A binder for this site, on a recombinase family protein from Paenibacillus, had to cover exposed hydrophobic side chains while accommodating the lysines and glutamates scattered around them. Nonpolar surface generally benefits from burial, whereas burying a charge without a partner is costly.

The target sequence, possibly a single domain of the protein: MKAMAILRDSSFESAEEQRLSITSFAQSENIKVAYWHQIFEDNYAGIYDKLPKLDAVIVTKVSRISKEVKMLDEFKKTLYKNGVKLISMFS

The starting binder, an antibody Fv: VH: QVQLVQSGAEVKKPGSSVKVSCKASGGTSSFPIIHWVRQAPGQGLEWMGGIILKIGKTDYNQRFKGRVTITADESTSTAYMELSSLRSEDTAVYYCARSAIQYDGGNYFDYWGQGTLVTVSS VL: DIVMTQTPLSLSVTPGQPASISCRSSQSLLFSGDGNLLHWYLQKPGQSPQLLIYFASNRASGVPDRFSGSGSGTDFTLKISRVEAEDVGVYYCMQGLLDPPTFGQGTKLEIK

A model of the two together, with the target as the first chain:
């Protein structure tokens, strides 16, 4: 399984904490994290271009992608259209 | 068959702490998550937090941050929830519940412990 | 937080009759096209909650087929086609989409 990890710095969980958690999970599940993308100021540039080459996207929480439910739903639909699964460690 | 077995009921004084255990056994999930949910007498359910057993990663409901500490011992498949600075409104049944990391979705709680009554009184 | 609102809060049903419980969320729970992150639990008297329905419409293992879930987006329904005595208890919906997971206030089902 080949994945992209998405990070977003938070006062409750830093991007580094997220990276360490995703690394531990991916190693345990034998998942190759081929790309790491940290979202800064809602910059999603470069994520969508990689989806055709991926099996999954990994986040610690779905809110790392967005806290806006409409944006989150649109993102999940785009993953679905590309056959890419979303793995979230927590809700 | 998955089972979640919790420690017994406790009676505590205001200002003290309580630590409730939840031992998980059985199941085939590769990444079990133990959650804590409480229910005050005659009230609904409130999620407090959870821990991914294999890696010790925690997540908390911000309403309890600073008073709740969730830990785990992977070698015994046991999670612990400690609630500090107890008040009378913390009198409740405390449940542990299990989920797994989900593909394409959030968590749902497929197995629950028997509950632990914590009574806070003077 | 996503607010979950159940109606009715209480209902009394003659054995053998149908029952219907509504759950409404403050935000859409639709996920990955046609999946909905809405779950139902039953808490029988003196017992811990147990999973009935996950992803809006999937029955958990061991749940009788008289229980069915439906709905999408913000409106969800749990139906019991023929209520039996062992169905007595409090029914909760829960959203698993955004942290924290949140429950409806519960619907108490009683036998007339």
């Amino acid at each position: 399984m080949k994945a992209m990890a998405i990070l977003r710095d938070s006062s409750f969980e830093s991007a580094e904490e997220q990276r360490l958690s995703i690394t531990s999970f991916a190693q345990s599940e034998n998942i190759k994290v081929a790309y790491w993308h940290q979202i800064f100021e809602d910059n999603y540039a470069g994520i969508y271009d990689k989806l055709p080459k991926l099996d999954a996207v990994i986040v610690t929480k779905v809110s790392r992608i967005s806290k806006e439910v409409k944006m989150l739903d649109e993102f999940k639909k785009t993953l679905y259209k590309n056959g890419v699964k979303l793995i979230s460690m927590f809700s | 068959q998955v089972q979640l077995v919790q420690s017994g009921a406790e009676v505590k004084k205001p200002g003290s702490s309580v630590k409730v255990s939840c031992k998980a056994s059985g199941g085939t999930s590769s990444f079990p998550i133990i959650h804590w949910v409480r229910q005050a007498p005659g009230q609904g359910l409130e999620w407090m937090g959870g821990i991914i057993l294999k890696i010790g990663k925690t997540d908390y409901n911000q309403r309890f941050k600073g008073r709740v500490t969730i830990t785990a011992d992977e070698s015994t498949s046991t999670a612990y929830m400690e609630l500090s600075s107890l008040r009378s409104e913390d009198t409740a049944v405390y449940y542990c519940a299990r989920s797994a990391i989900q593909y394409d979705g959030g968590n749902y709680f497929d197995y629950w412990g028997q509950g632990t009554l914590v009574t806070v009184s003077s | 937080d996503i607010v979950m609102t159940q109606t009715p809060l209480s209902l009394s049903v003659t054995p053998g009759q149908p029952a219907s419980i509504s759950c409404r969320s403050s935000q859409s729970l639709l996920f990955s096209g046609d999946g909905n992150l809405l779950h139902w639990y039953l808490q029988k008297p003196g017992q811990s909650p147990q999973l009935l329905i996950y992803f809006a419409s999937n029955r958990a293992s061991g749940v009788p087929d008289r229980f069915s879930g439906s709905g999408s987006g913000t409106d969800f329904t749990l139906k019991i086609s023929r209520v039996e005595a062992e169905d007595v208890g409090v029914y909760y919906c829960m959203q698993g989409l955004l942290d924290p997971p949140t429950f409806g206030q519960g619907t108490k089902l009683e036998i007339k």

The structures and binding effects described here may be plausible, but all were computed rather than measured. Binder residues are labelled heavy or light, and numbering runs sequentially along each chain, with no antibody scheme. Each trial was compared with the baseline, the best design up to that point, and changes were carried forward only where stated.

## Trial 1: heavy G50R

Heavy G50R, in CDR-H2, was far inferior by the score. The glycine had only grazed target F90, and the variant could not be placed reliably on the target. A long, charged side chain probably had no room there.

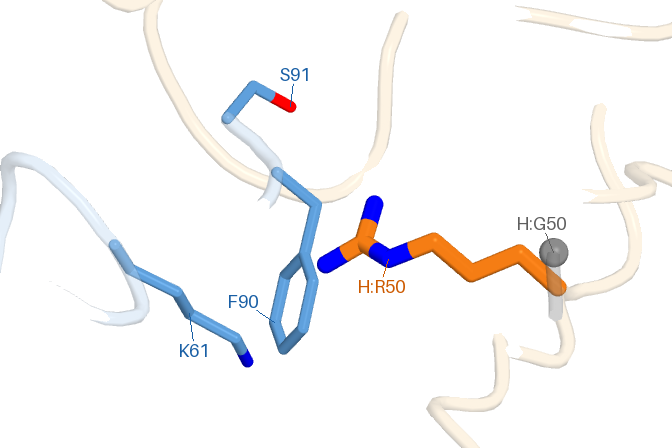
Heavy G50R near target K61, F90 and S91, with the old side chain in gray, the new one in orange and target residues in blue. Throughout, dashed lines are the polar contacts of just the one model drawn; the text counts only contacts that most of the models share.

## Trial 2: heavy I52K and light L98K

Pairing heavy I52K in CDR-H2 with light L98K in CDR-L3 gave a far inferior design. The isoleucine had rested against target M89 and F90, and the leucine against target V62 and L72. With lysines, no dependable pose emerged. Charge likely suited these nonpolar patches poorly, though neither change can be blamed alone.

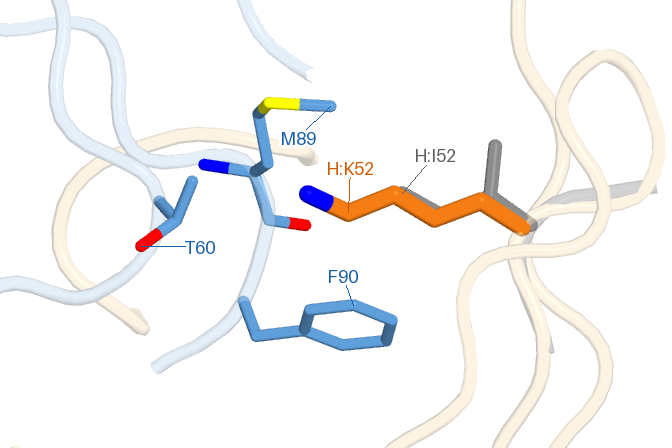
Heavy I52K, laid onto the earlier design's pose, with target T60, M89 and F90.

## Trial 3: heavy Y103L

Heavy Y103L, in CDR-H3, left the score about level. Tyrosine had touched target M1, K85 and I87, while leucine kept only I87, and heavy D104 lost its hydrogen bonds to target L86. Those contacts apparently mattered little to the ranking.

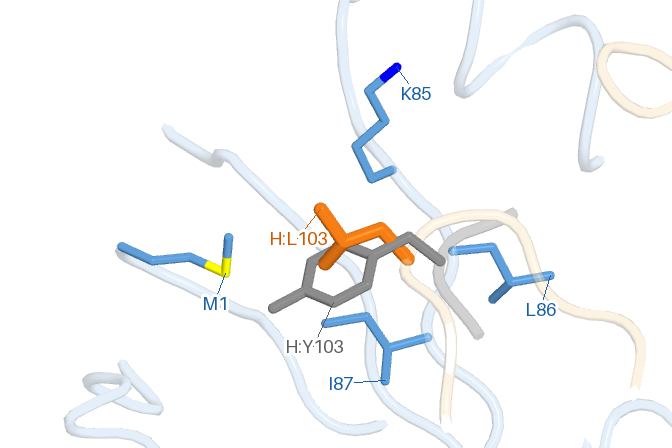
Heavy Y103L beside target M1, K85, L86 and I87.

## Trial 4: heavy A100T and light G96T

Together, heavy A100T in CDR-H3 and light G96T in CDR-L3 were superior by the score, and both entered the baseline. Heavy 100 had no steady target contact before or after, and light 96 kept its backbone hydrogen bond to target S91. Elsewhere, heavy Y103 replaced heavy S30 in hydrogen bonding to target E29. These contacts did not clearly explain the gain or single out either change.

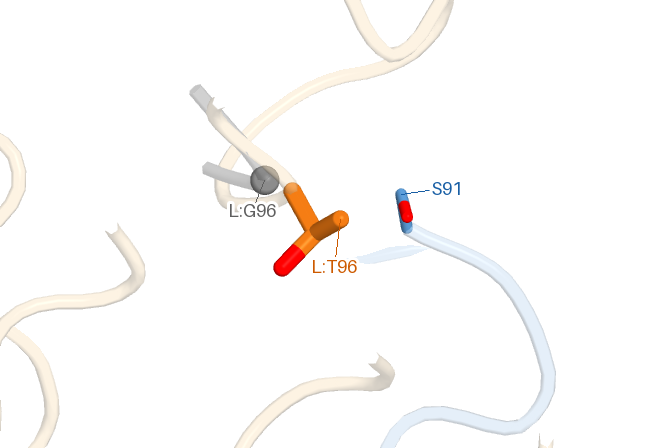
Light G96T next to target S91.

## Trial 5: heavy K57F

By the score, heavy K57F in CDR-H2 was inferior. Lysine had lain against target E13, S21 and F90, forming a salt bridge with E13. Phenylalanine touched target E13, T60 and F90 but could not pair with the acid, a loss that extra packing around F90 apparently failed to repay.

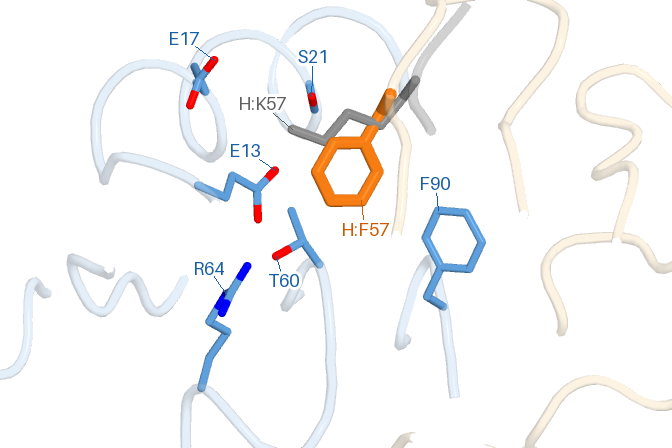
Heavy K57F among target E13, S21, T60 and F90.

## Trial 6: heavy I55P and D104L

The variant with heavy I55P in CDR-H2 and heavy D104L in CDR-H3 was far inferior. The isoleucine had contacted target S21 and S24, while the aspartate had touched target K85 and hydrogen bonded to the backbone of target L86. The variant had no reliable pose. Proline may have distorted its loop, or the aspartate's polar contacts may have been missed.

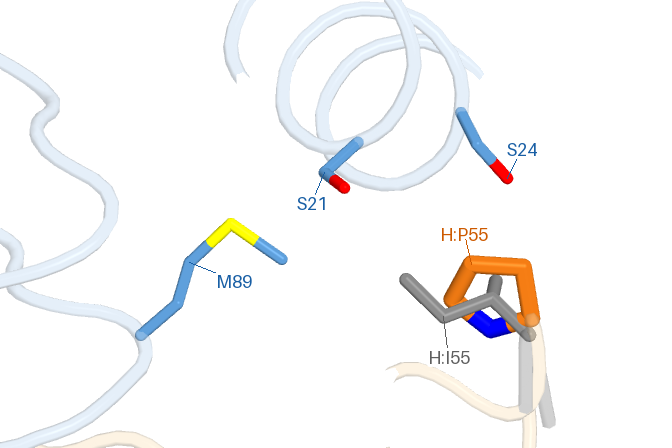
Heavy I55P near target S21, S24 and M89.

## Trial 7: heavy I101L

Heavy I101L, in CDR-H3, proved far inferior by the score. Isoleucine had reached target F25 and M89, but leucine reached only F25, and the hydrogen bond from heavy Y103 to target E29 disappeared. In this baseline, moving the side chain's branch point seemed to disturb the surrounding fit.

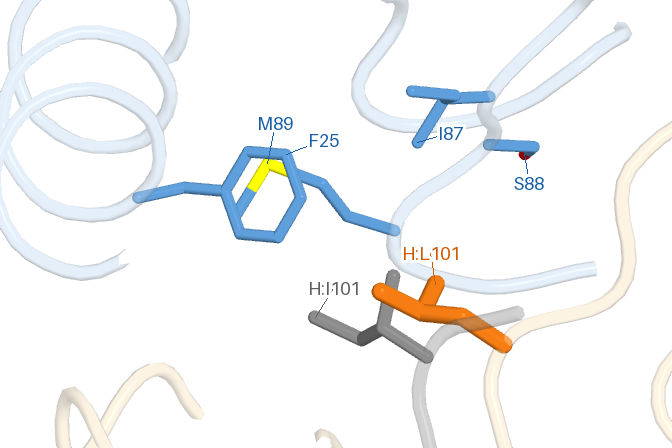
Heavy I101L with target F25, I87, S88 and M89.

## Trial 8: light D34V

Light D34V, in CDR-L1, was superior and joined the baseline. Aspartate had made no steady contact, and valine merely brushed target K76. Around it, heavy D104 gained a salt bridge to target K76, light F31 reached target L72, and the light S32 backbone bonded to target D73, although light L30 and L98 lost contacts. The benefit was probably indirect, through a resettled loop.

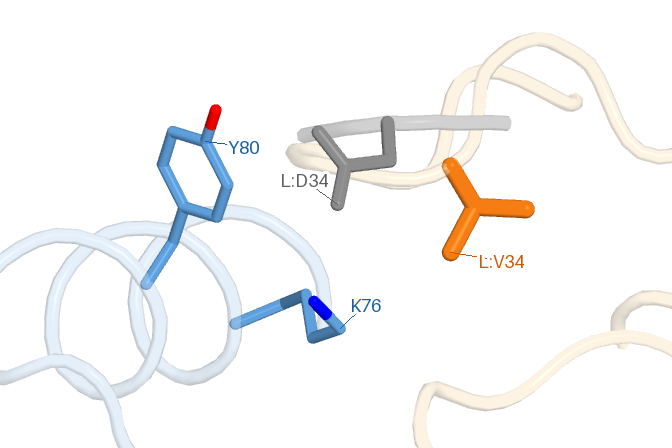
Light D34V beside target K76 and Y80.

## Trial 9: light L98Y

The score ranked light L98Y, in CDR-L3, far inferior. Leucine had sat against target S63 in this baseline. Tyrosine met target V69 instead, and neighbouring light L97 lost its packing with target V69 and L72, suggesting that the larger ring displaced the loop.

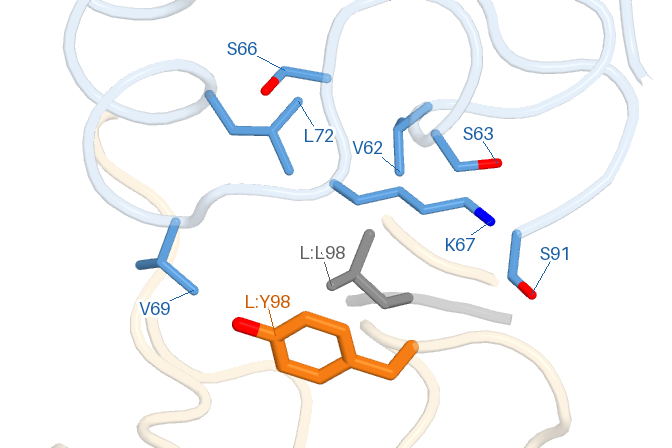
Light L98Y among target V62, S63, V69 and L72.

## Trial 10: light L98E

Light L98E was also far inferior. Glutamate gave up the contact with target S63 and scarcely reached target S91, while light S32 lost hydrogen bonds to target D73 and K76. Alongside the tyrosine and lysine variants, this suggested a preference for a medium, uncharged side chain.

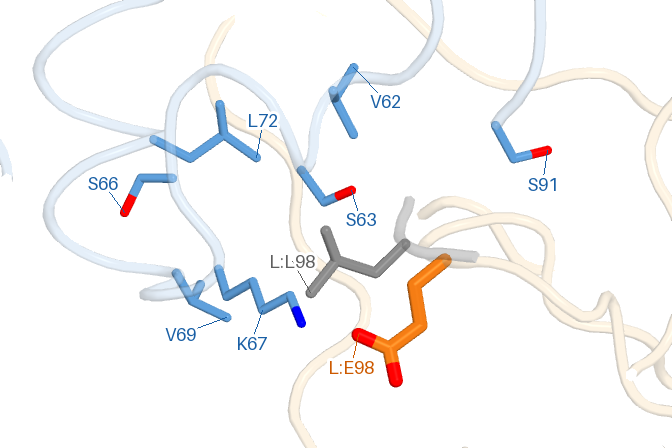
Light L98E with target S63, V69, L72 and S91.

## Trial 11: heavy D59L and light V34F

Combining heavy D59L in CDR-H2 with light V34F in CDR-L1 was far inferior by the score. Leucine touched target K61 and F90 but lacked the aspartate's salt bridge to K61. Phenylalanine leaned more fully on target K76, which lost its salt bridge with heavy D104. Losing either charge pair could have contributed.

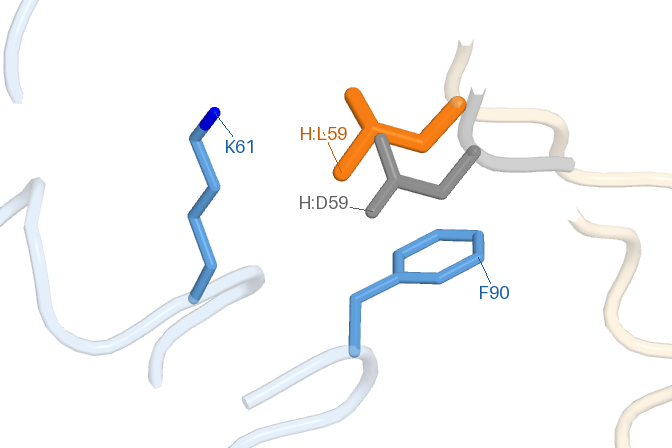
Heavy D59L beside target K61 and F90.

## Trial 12: heavy N107H

Heavy N107H, in CDR-H3, gave a superior design that became the baseline. Asparagine had only skimmed target S91. Histidine settled against target F90 and S91 and hydrogen bonded to the backbone of target S88. Its ring offered both a flat surface and polar nitrogens, plausibly a good match for this mixed patch.

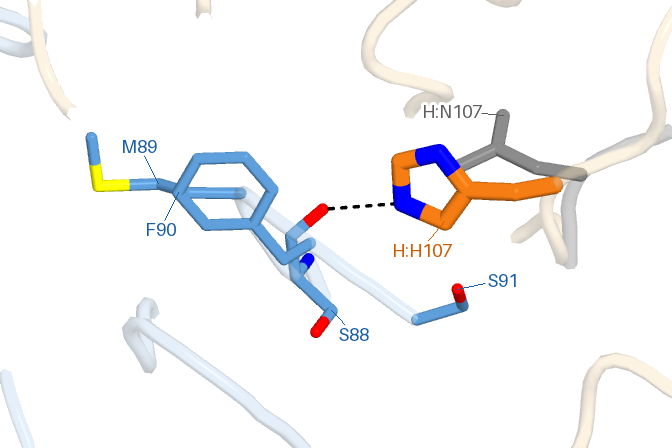
Heavy N107H with target S88, M89, F90 and S91.

## Trial 13: heavy Y103L

On the updated baseline, heavy Y103L scored about the same. Leucine kept the contacts with target M1 and I87, and exchanged tyrosine's hydrogen bond to target E29 for contact with target K85 and a backbone bond to target L86. The trade appeared even.

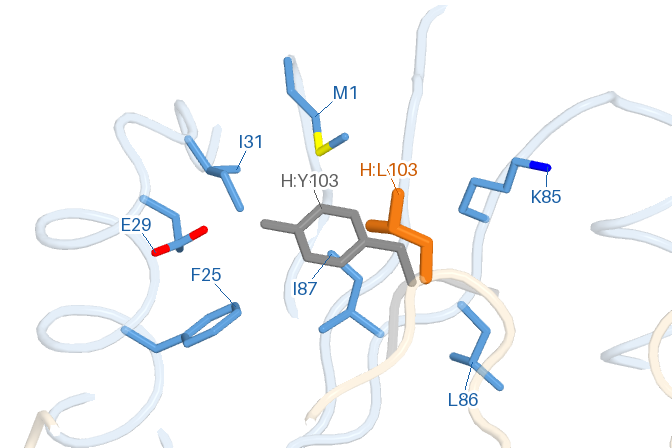
Heavy Y103L among target M1, E29, K85, L86 and I87.

## Trial 14: heavy I51V

Heavy I51V, in CDR-H2, made little difference to the score. Both side chains had only marginal contact with target F90, so trimming a carbon probably removed little from the interface.

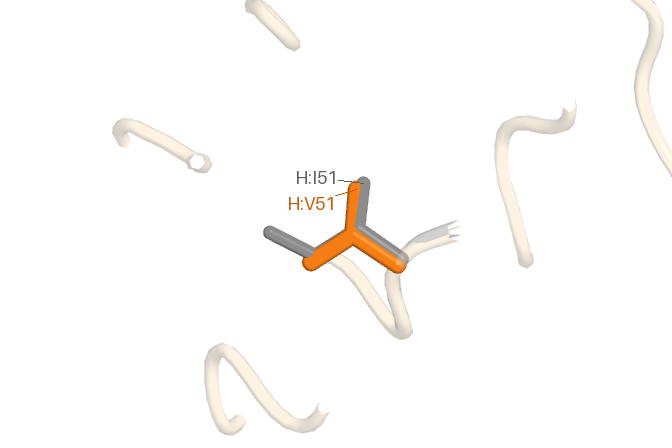
Heavy I51V, with no target residue close enough to be drawn.

## Trial 15: light D99I

With light D99I in CDR-L3, the design was inferior by the score. Aspartate had formed a salt bridge with target K61 and a hydrogen bond with target S63. Isoleucine lay against target K61, F90 and S91, but nonpolar contact seemed a poor substitute.

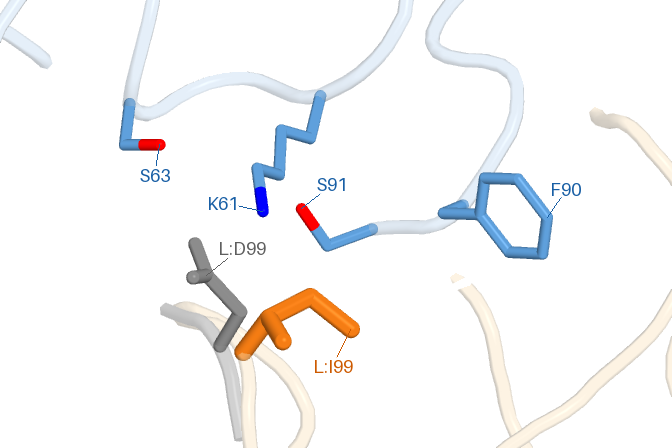
Light D99I near target K61, S63, F90 and S91.

## Trial 16: heavy Y103I

Heavy Y103I roughly tied with the baseline. Isoleucine touched target M1, K85 and I87, without tyrosine's hydrogen bond to target E29. As with leucine, hydrophobic contact appeared sufficient here.

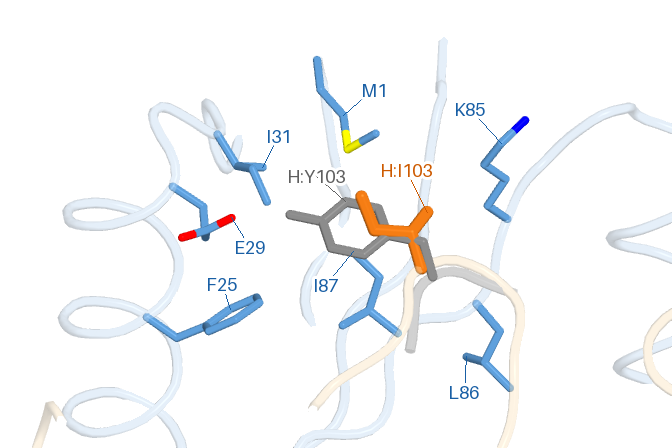
Heavy Y103I with target M1, E29, K85 and I87.

## Trial 17: heavy I101L

Applied to the current baseline, heavy I101L was about equal by the score. This time leucine kept both target F25 and M89 and added target I87, while heavy K54 gained a salt bridge to target E29. These contacts may explain why the large penalty of trial 7 did not recur.

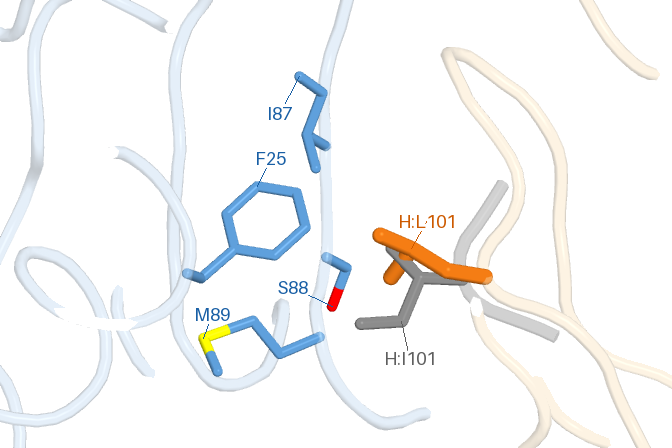
Heavy I101L beside target F25, I87, S88 and M89.

## The best design

The trial 12 design was the overall best, far superior to the start by the score and with a confidently predicted interface. It carried heavy A100T and N107H, plus light D34V and G96T.

Its sequence: VH: QVQLVQSGAEVKKPGSSVKVSCKASGGTSSFPIIHWVRQAPGQGLEWMGGIILKIGKTDYNQRFKGRVTITADESTSTAYMELSSLRSEDTAVYYCARSTIQYDGGHYFDYWGQGTLVTVSS VL: DIVMTQTPLSLSVTPGQPASISCRSSQSLLFSGVGNLLHWYLQKPGQSPQLLIYFASNRASGVPDRFSGSGSGTDFTLKISRVEAEDVGVYYCMQTLLDPPTFGQGTKLEIK

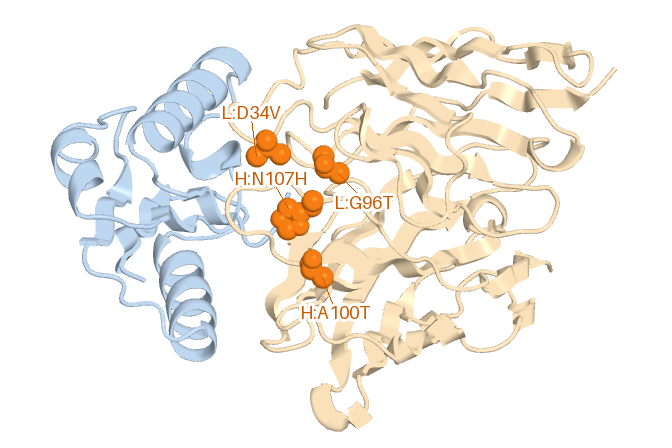
The final complex, with the target in pale blue, the binder in pale orange and side chains that differ from the start as orange spheres.

## What the predictions favored

The modelled interface centred on target F25, M89 and F90, covered by hydrophobic heavy F31, I33, I52 and I101. Beside them, the predictions favored histidine over asparagine at heavy 107, where it both packed and hydrogen bonded. Light F31, L97 and L98 covered the helical face around target V69 and L72, with leucine preferred at light 98 and valine over aspartate at light 34.

Around that core, the predictions favored paired charges: lysine at heavy 57 for target E13, and aspartate at light 99, and probably heavy 59, for target K61. Heavy 103 accepted tyrosine, leucine or isoleucine, whereas isoleucine was the safer choice at heavy 101 because leucine's fit depended on context. The predictions argued against arginine in place of the small heavy G50, against charge or a large ring at light 98, and against trading a salt bridge to target E13 or K61 for more hydrophobic contact.